Interviewer: The target is a bacterial gamma-butyrobetaine hydroxylase-like N-terminal domain-containing protein: MENHVSVVTDHPIVINTLRPTGIRQIGENVLGITWNDGHESRYPVKALREACECAVCIDEWSGEKRIEPGAIPEDVHPLEINPVGLYGIRIDWSDGHNSGIYTFPHIRSLCACLTCSGCK

The starting antibody Fv is: VH: QVQLVQSGAEVKKPGASVKVSCKASGYTFTRHSMHWVRQAPGQGLEWVGWISGYSGNTFYAQKFRGRVTMTRDTSISTAYMELSRLRSDDTAVYYCARPPSLSSWPGNSFDPWGRGTLVTVSS VL: QAVLTQPPSVSGAPGQRVTISCTGSSSNIGGGYQVHWYQQLPGTAPKLLIYENDERPSGVPDRFSGSKSGTSASLAITGLQAEDEADYYCQSFDDSLDAAVFGGGTQLTVL

This is the structural model for those sequences.
């Protein structure tokens, strides 16, 4: 059940923390996200697809990827982006994949900009 | 060239319904949402809601819930807005407007706009 | 009643600089949501003038500029010309309303 508010949540929303203030496509293959802290992230869309952590993509016990990167089309792109509660998004992908949730902390951690990569 | 072509002006009586169309061209219709914004004569802009070109999911401003229905026909790249139980204060120009791709998400701008459809509600 | 507050009118002489303010709150501009500006000439649809606080679409002269600070935004027009006489609207998103929100509009008169 995608949307019962779980114990996990101690209401992630409580913390007025990281949330997107804008999501847009930049050209054909980059997703841009602006954040409530003023930061702007840019993600190659295939890389974002490859980072999906759902059970189809990641073995939750071992952490190993279940899908080879070569199995994901070079032209994969988002078809729709839906909020999930107040803590993440689900992306409907052009390859039919739509089972994974990207939490805001997770998708922010994928930002490869100089500031974000320097802090990791 | 991206274009949004709207249906012509309508004159309606109170209590009737109106359905305005917005035909899109010059882009992949299913990769964008479509928003509707209205402007009463001499007044400012008021957001009505949006529909996803991809899924057909809708979201309406609170003021219009229960009276507005948005639909789309992907085979002809056309979005529709229907407003029911019309009253005189629904007299306005109704615009369709396109955000950047994927922009059912908040905070995006609108470019382009249709030219507007005047709906006049008078007894 | 507009969620974002704009002065109802501003005026200036040709060649002058004018500014138009747009004041919101913590649930919109102050929450980090971006501000966009539209020019509406009489009898026409709005036209995007500034997006994402300070970006100009192709074809918009650089004498139009935008800025945002705190809960407010500002549109500046330098080298004012007669053709700039129009209504101007700011727009953002309000997360308590889950809605796009507009300012009440500012009528610019060129004297």
């Amino acid at each position: 059940m995608e949307n019962h508010v779980s114990v996990v949540t101690d209401h992630p929303i409580v913390i007025n923390t990281l949330r997107p203030t804008g999501i847009r496509q930049i050209g054909e293959n980059v997703l841009g996200i602006t954040w409530n802290d003023g930061h702007e992230s840019r993600y190659p869309v295939k890389a974002l697809r490859e980072a999906c952590e759902c059970a189809v993509c990641i073995d939750e016990w071992s952490g190993e990827k279940r899908i080879e990167p070569g199995a994901i089309p070079e032209d994969v792109h988002p078809l729709e982006i839906n909020p999930v509660g107040l803590y993440g998004i689900r992306i409907d992908w052009s390859d039919g994949h739509n089972s994974g949730i990207y939490t805001f902390p997770h998708i922010r951690s994928l930002c490869a900009c100089l500031t974000c990569s320097g802090c990791k | 060239q991206v274009q949004l072509v709207q249906s012509g002006a309508e004159v309606k009586k109170p209590g009737a319904s109106v359905k305005v169309s917005c035909k899109a061209s010059g882009y992949t219709f299913t990769r964008h949402s479509m928003h509707w914004v209205r402007q009463a004569p001499g007044q400012g802009l008021e957001w009505v809601g949006w529909i996803s070109g991809y899924s057909g999911n809708t979201f309406y401003a609170q003021k219009f819930r229960g009276r507005v229905t948005m639909t789309r026909d992907t085979s002809i790249s056309t979005a529709y807005m229907e407003l029911s139980r019309l009253r005189s204060d629904d007299t306005a120009v109704y615009y369709c407007a396109r955000p950047p791709s994927l922009s059912s998400w908040p905070g995006n701008s609108f470019d382009p706009w249709g030219r507007g459809t005047l709906v006049t509600v008078s007894s | 009643q507009a969620v974002l507050t704009q002065p109802p009118s501003v005026s200036g002489a040709p060649g002058q600089r004018v500014t138009i303010s747009c004041t919101g709150s913590s649930s919109n501009i102050g929450g980090g949501y971006q501000v966009h500006w539209y020019q509406q000439l009489p009898g026409t649809a709005p036209k995007l003038l500034i997006y994402e606080n300070d970006e100009r679409p192709s074809g918009v002269p650089d004498r139009f500029s935008g800025s945002k600070s705190g809960t407010s935004a500002s549109l500046a027009i330098t080298g004012l010309q007669a053709e700039d006489e129009a209504d101007y609207y700011c727009q953002s998103f309000d997360d308590s309303l889950d809605a796009a929100v507009f300012g009440g509009g500012t009528q610019l008169t060129v004297l």

Where do they meet?

Designer: Mainly along the target's strands and adjoining loops at R19 to Q25 and H77 to P83. Heavy-chain CDR-H3 touches both stretches, CDR-H2 gathers around target E80, and the light chain forms salt bridges with target R19 and R24. Numbering is sequential along each chain. All binding verdicts come from scoring predicted interfaces, so neither structures nor outcomes are measured.

Interviewer: How do heavy-chain L102G and W105Y, both in CDR-H3, fare?

Designer: They rank worse than the parent sequence, meaning the best design so far. Leucine rests against target P78, L79 and E80, and tryptophan covers a largely nonpolar patch including target I23, P83 and I89. The variant cannot be placed reliably. Lost hydrophobic bulk is a plausible cause, but neither mutation can be blamed alone.

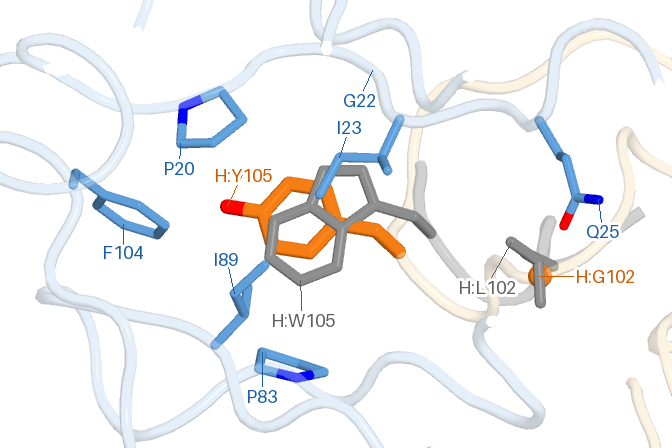
Heavy-chain L102G and W105Y near target I23, P83 and I89, with old side chains gray, new ones orange and target residues blue. These views use one predicted model apiece and draw its polar contacts as dashes; the text goes by what most predictions agree on, which may be fewer bonds.

Interviewer: What about heavy-chain L102R?

Designer: It underperforms in silico, with no dependable binding geometry. A charged side chain probably suits leucine's place beside target P78 and L79 poorly.

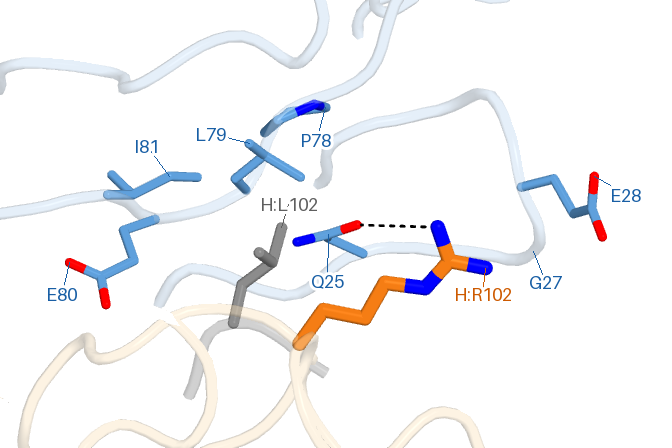
Heavy-chain L102R with target Q25, E28, P78 and L79.

Interviewer: And heavy-chain R31K, in CDR-H1?

Designer: That ranks worse. Arginine lies against target H77. Lysine keeps the charge but lacks the flat guanidinium group, which may matter, though the modelled complex is too uncertain to tell.

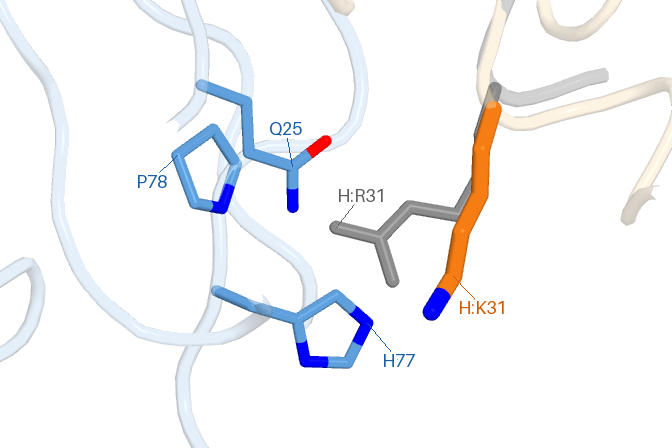
Heavy-chain R31K with target Q25, H77 and P78.

Interviewer: What does light-chain G32A do in CDR-L1?

Designer: It ranks about the same and is not kept. Glycine grazes target T21, whereas alanine meets target N36. Gains and losses elsewhere may cancel: light-chain Y33 gains a hydrogen bond to target R19, for example, while heavy-chain N57 loses its bond to target E80.

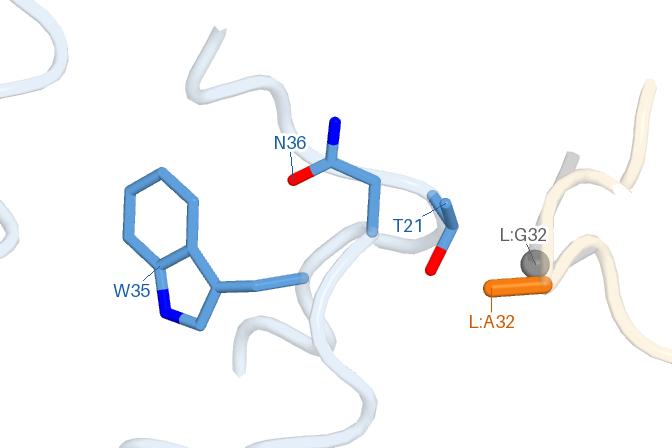
Light-chain G32A with target T21, W35 and N36.

Interviewer: How about heavy-chain Y54W, in CDR-H2?

Designer: The design ranks worse. Tyrosine sits against target L79 and E80. The larger indole may fit badly there, but no trustworthy arrangement emerges to confirm that.

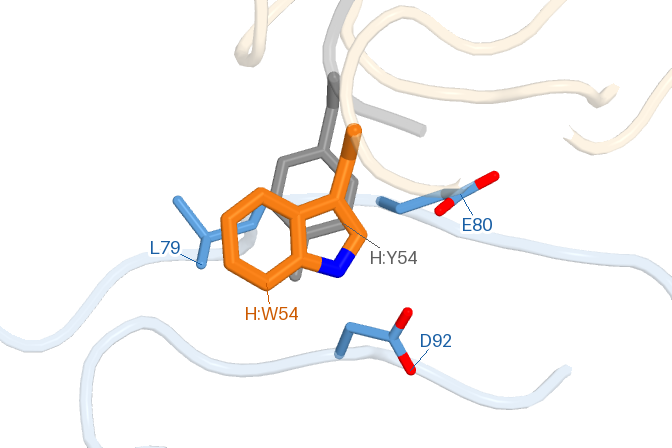
Heavy-chain Y54W with target L79, E80 and D92.

Interviewer: What comes of the trial pairing heavy-chain Y54H and P106I?

Designer: The pair outperforms in silico and enters the parent sequence. Histidine keeps tyrosine's contacts with target L79 and E80. In CDR-H3, proline only brushes target T21 and G22, while isoleucine lies along P20 through I23. Heavy-chain S103 also gains a backbone hydrogen bond with target I81, and heavy-chain W105 trades target F104 for N82. Fuller nonpolar packing may explain the gain, but neither mutation is tested alone.

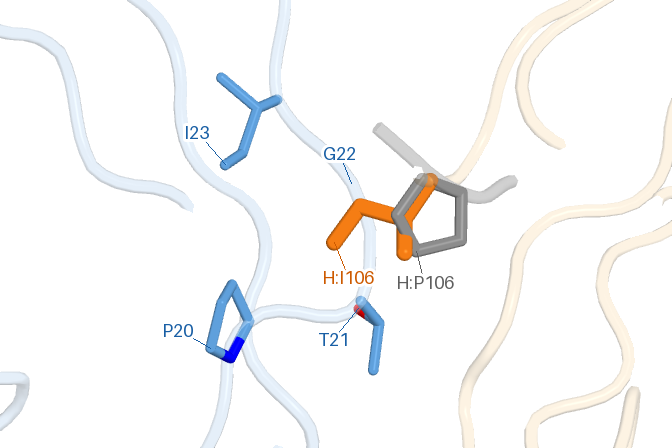
Heavy-chain P106I with target P20, T21, G22 and I23.

Interviewer: And heavy-chain L102P?

Designer: It ranks better and is carried forward. Leucine contacts target P78 through I81. Proline gives up E80 but adds target R24, Q25 and L31, spanning both sides of the site. Its neighbours, heavy-chain S101 and S103, gain backbone hydrogen bonds with target Q25 and L79 respectively. The nonpolar ring may both fill this space and shape the loop for pairing with the strands.

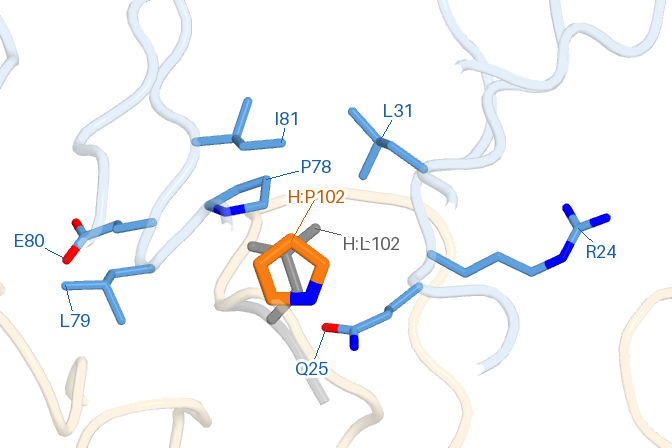
Heavy-chain L102P with target R24, Q25, L31, P78, L79 and I81.

Interviewer: What happens with heavy-chain S104Q, in the same loop?

Designer: This one underperforms in silico. Serine has only glancing contact with target I23 and I81, while glutamine leans on target E80. The loop's hydrogen bonds rearrange, heavy-chain S103 losing its bond with target L79, and heavy-chain P102 leaves target L31. A small residue here seems to let its neighbours sit better.

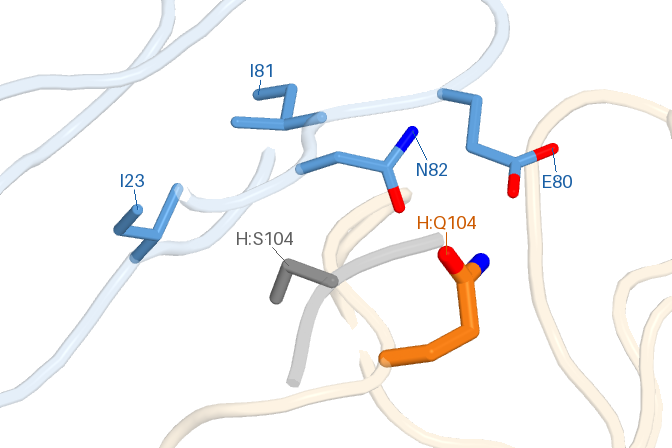
Heavy-chain S104Q with target I23, E80, I81 and N82.

Interviewer: How does heavy-chain P102W compare?

Designer: It ranks about level, so proline stays. Tryptophan keeps target Q25, L31 and P78, reaches further to residues including V30 and V45, and hydrogen-bonds to the P78 backbone. However, heavy-chain S103 loses its bond with target L79. Extra hydrophobic contact may offset the poorer backbone pairing.

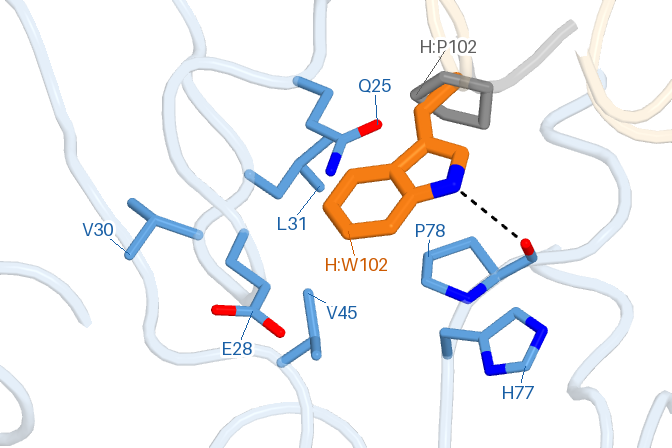
Heavy-chain P102W with target Q25, V30, L31, V45 and P78.

Interviewer: And heavy-chain P102R?

Designer: It ranks far worse. Arginine forms a salt bridge with target E28 and a hydrogen bond to Q25, but abandons proline's packing against R24, L31, P78, L79 and I81. Heavy-chain S101 and S103 lose their backbone bonds with target Q25 and L79. The new polar contacts apparently cannot replace that nonpolar fit.

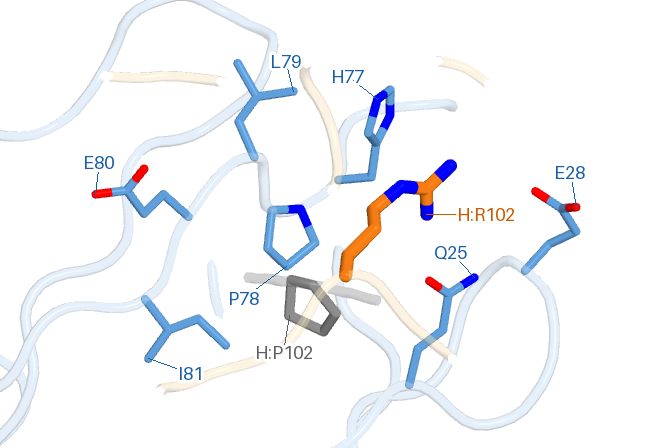
Heavy-chain P102R with target Q25, E28, H77 and P78.

Interviewer: What about light-chain D95W, in CDR-L3?

Designer: The variant underperforms in silico. Aspartate's salt bridge with target R19 disappears, and tryptophan merely skims target V7, V8 and T9. Light-chain Y33 also stops packing against R19. Charge pairing appears more useful here than bulk.

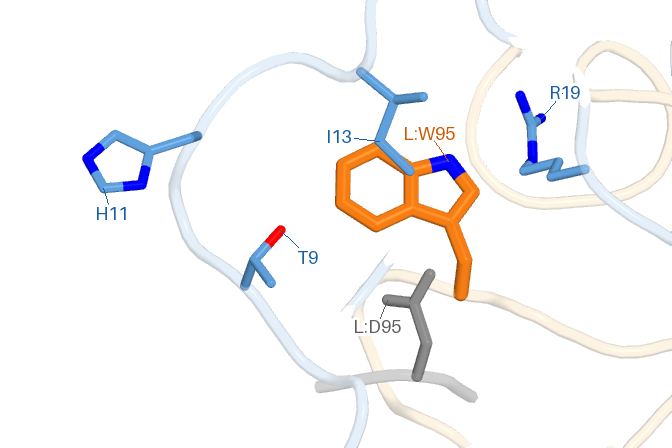
Light-chain D95W with target T9, H11, I13 and R19.

Interviewer: How do heavy-chain R31T and light-chain Q34G do together?

Designer: Together they rank far worse. In the parent sequence, arginine hydrogen-bonds to target Q25 and rests on H77, while glutamine lightly touches target T34. Neither replacement holds a steady contact. Heavy-chain S101 also loses its bond with target Q25, and heavy-chain P102 slips from target L31 and I81. Losing arginine may matter, but this trial cannot separate the mutations.

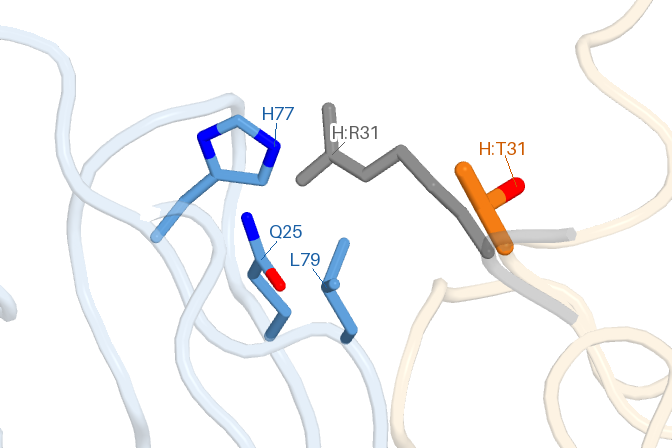
Heavy-chain R31T with target Q25, H77 and L79.

Interviewer: And heavy-chain S52Y with S103I?

Designer: That combination underperforms in silico by a wide margin. Tyrosine replaces serine's hydrogen bond to target E80 with packing and a bond to the I81 backbone. Isoleucine touches target I81 but loses serine's backbone bonds with L79 and I81. Heavy-chain S101 loses its pairing with target Q25 too. Added bulk at either position, or both, may displace CDR-H3.

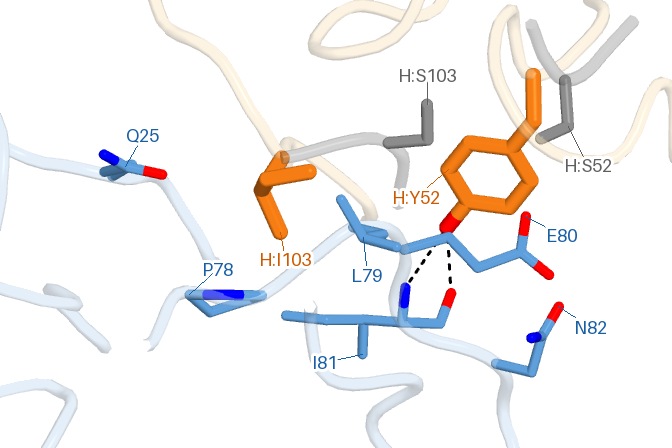
Heavy-chain S52Y and S103I with target L79, E80, I81 and N82.

Interviewer: What does heavy-chain P102G do?

Designer: Glycine ranks worse. With no side chain, it makes only faint contact where proline nestles against target Q25, P78, L79 and I81, and the flanking backbone bonds to Q25 and L79 vanish. Heavy-chain S104 gains contact with target I23, apparently too little to compensate. Lost packing and greater flexibility could both contribute.

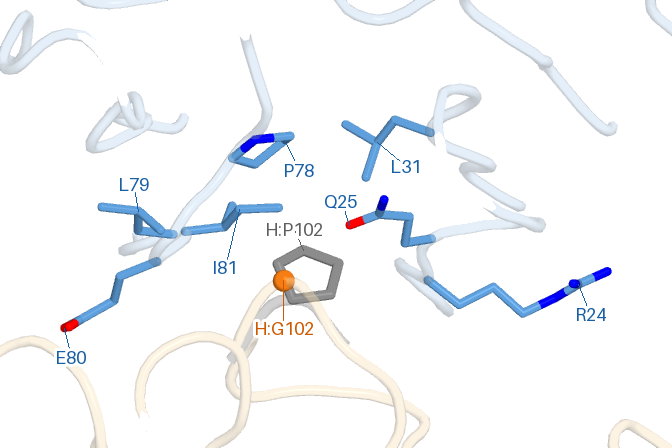
Heavy-chain P102G with target R24, Q25, L31, P78, L79 and I81.

Interviewer: How about light-chain Q34L, in CDR-L1?

Designer: Leucine ranks better and is kept. Like glutamine, it only grazes target T34, and it adds faint contact with target T21 and G22. A nonpolar side chain may suit this edge, but the contacts do not really explain the gain.

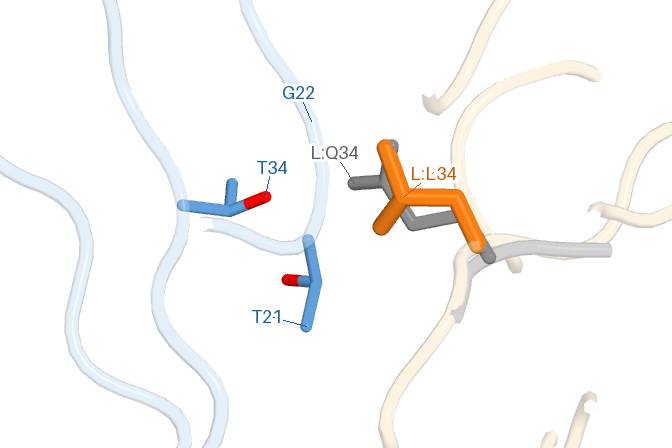
Light-chain Q34L with target T21, G22 and T34.

Interviewer: Which design comes out best overall?

Designer: The one carrying heavy-chain Y54H, L102P and P106I with light-chain Q34L. It ranks far better than the start, and its interface is confidently predicted. Its sequence is: VH: QVQLVQSGAEVKKPGASVKVSCKASGYTFTRHSMHWVRQAPGQGLEWVGWISGHSGNTFYAQKFRGRVTMTRDTSISTAYMELSRLRSDDTAVYYCARPPSPSSWIGNSFDPWGRGTLVTVSS VL: QAVLTQPPSVSGAPGQRVTISCTGSSSNIGGGYLVHWYQQLPGTAPKLLIYENDERPSGVPDRFSGSKSGTSASLAITGLQAEDEADYYCQSFDDSLDAAVFGGGTQLTVL

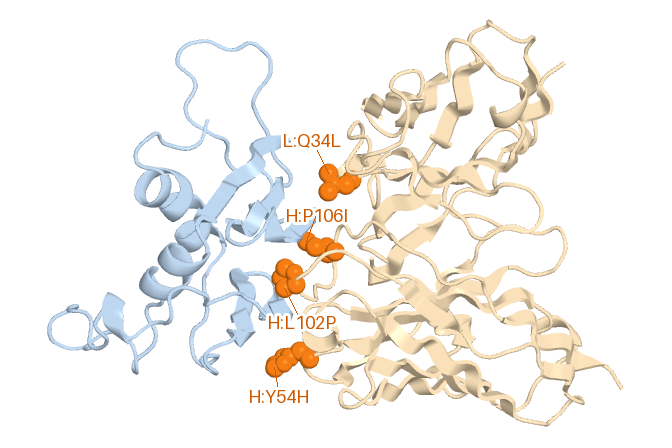
The final complex, with the target pale blue, the binder pale orange and side chains that differ from the start as orange spheres.

Interviewer: So what does this target want from a binder?

Designer: The predictions favor a CDR-H3 that combines nonpolar packing with backbone pairing. At heavy-chain 102, proline fits among target L31, P78, L79 and I81, and tryptophan does about as well. Heavy-chain S101 and S103 pair with the target backbone at Q25, L79 and I81, while hydrophobic heavy-chain W105 and I106 cover the patch around target P20 and I23.

Around that core, they favor heavy-chain R31 by target Q25 and H77, small hydrogen-bond donors at heavy-chain 52 and 55 for target E80, and a modest ring at heavy-chain 54. Acidic light-chain E52 and D95 meet target R24 and R19, light-chain Y33 also holds R19, and leucine is preferred to glutamine at light-chain 34.

They disfavor glycine or arginine at heavy-chain 102, lysine at heavy-chain 31, glutamine at heavy-chain 104, tryptophan at heavy-chain 54 or light-chain 95, and enlarging heavy-chain 52 and 103 together.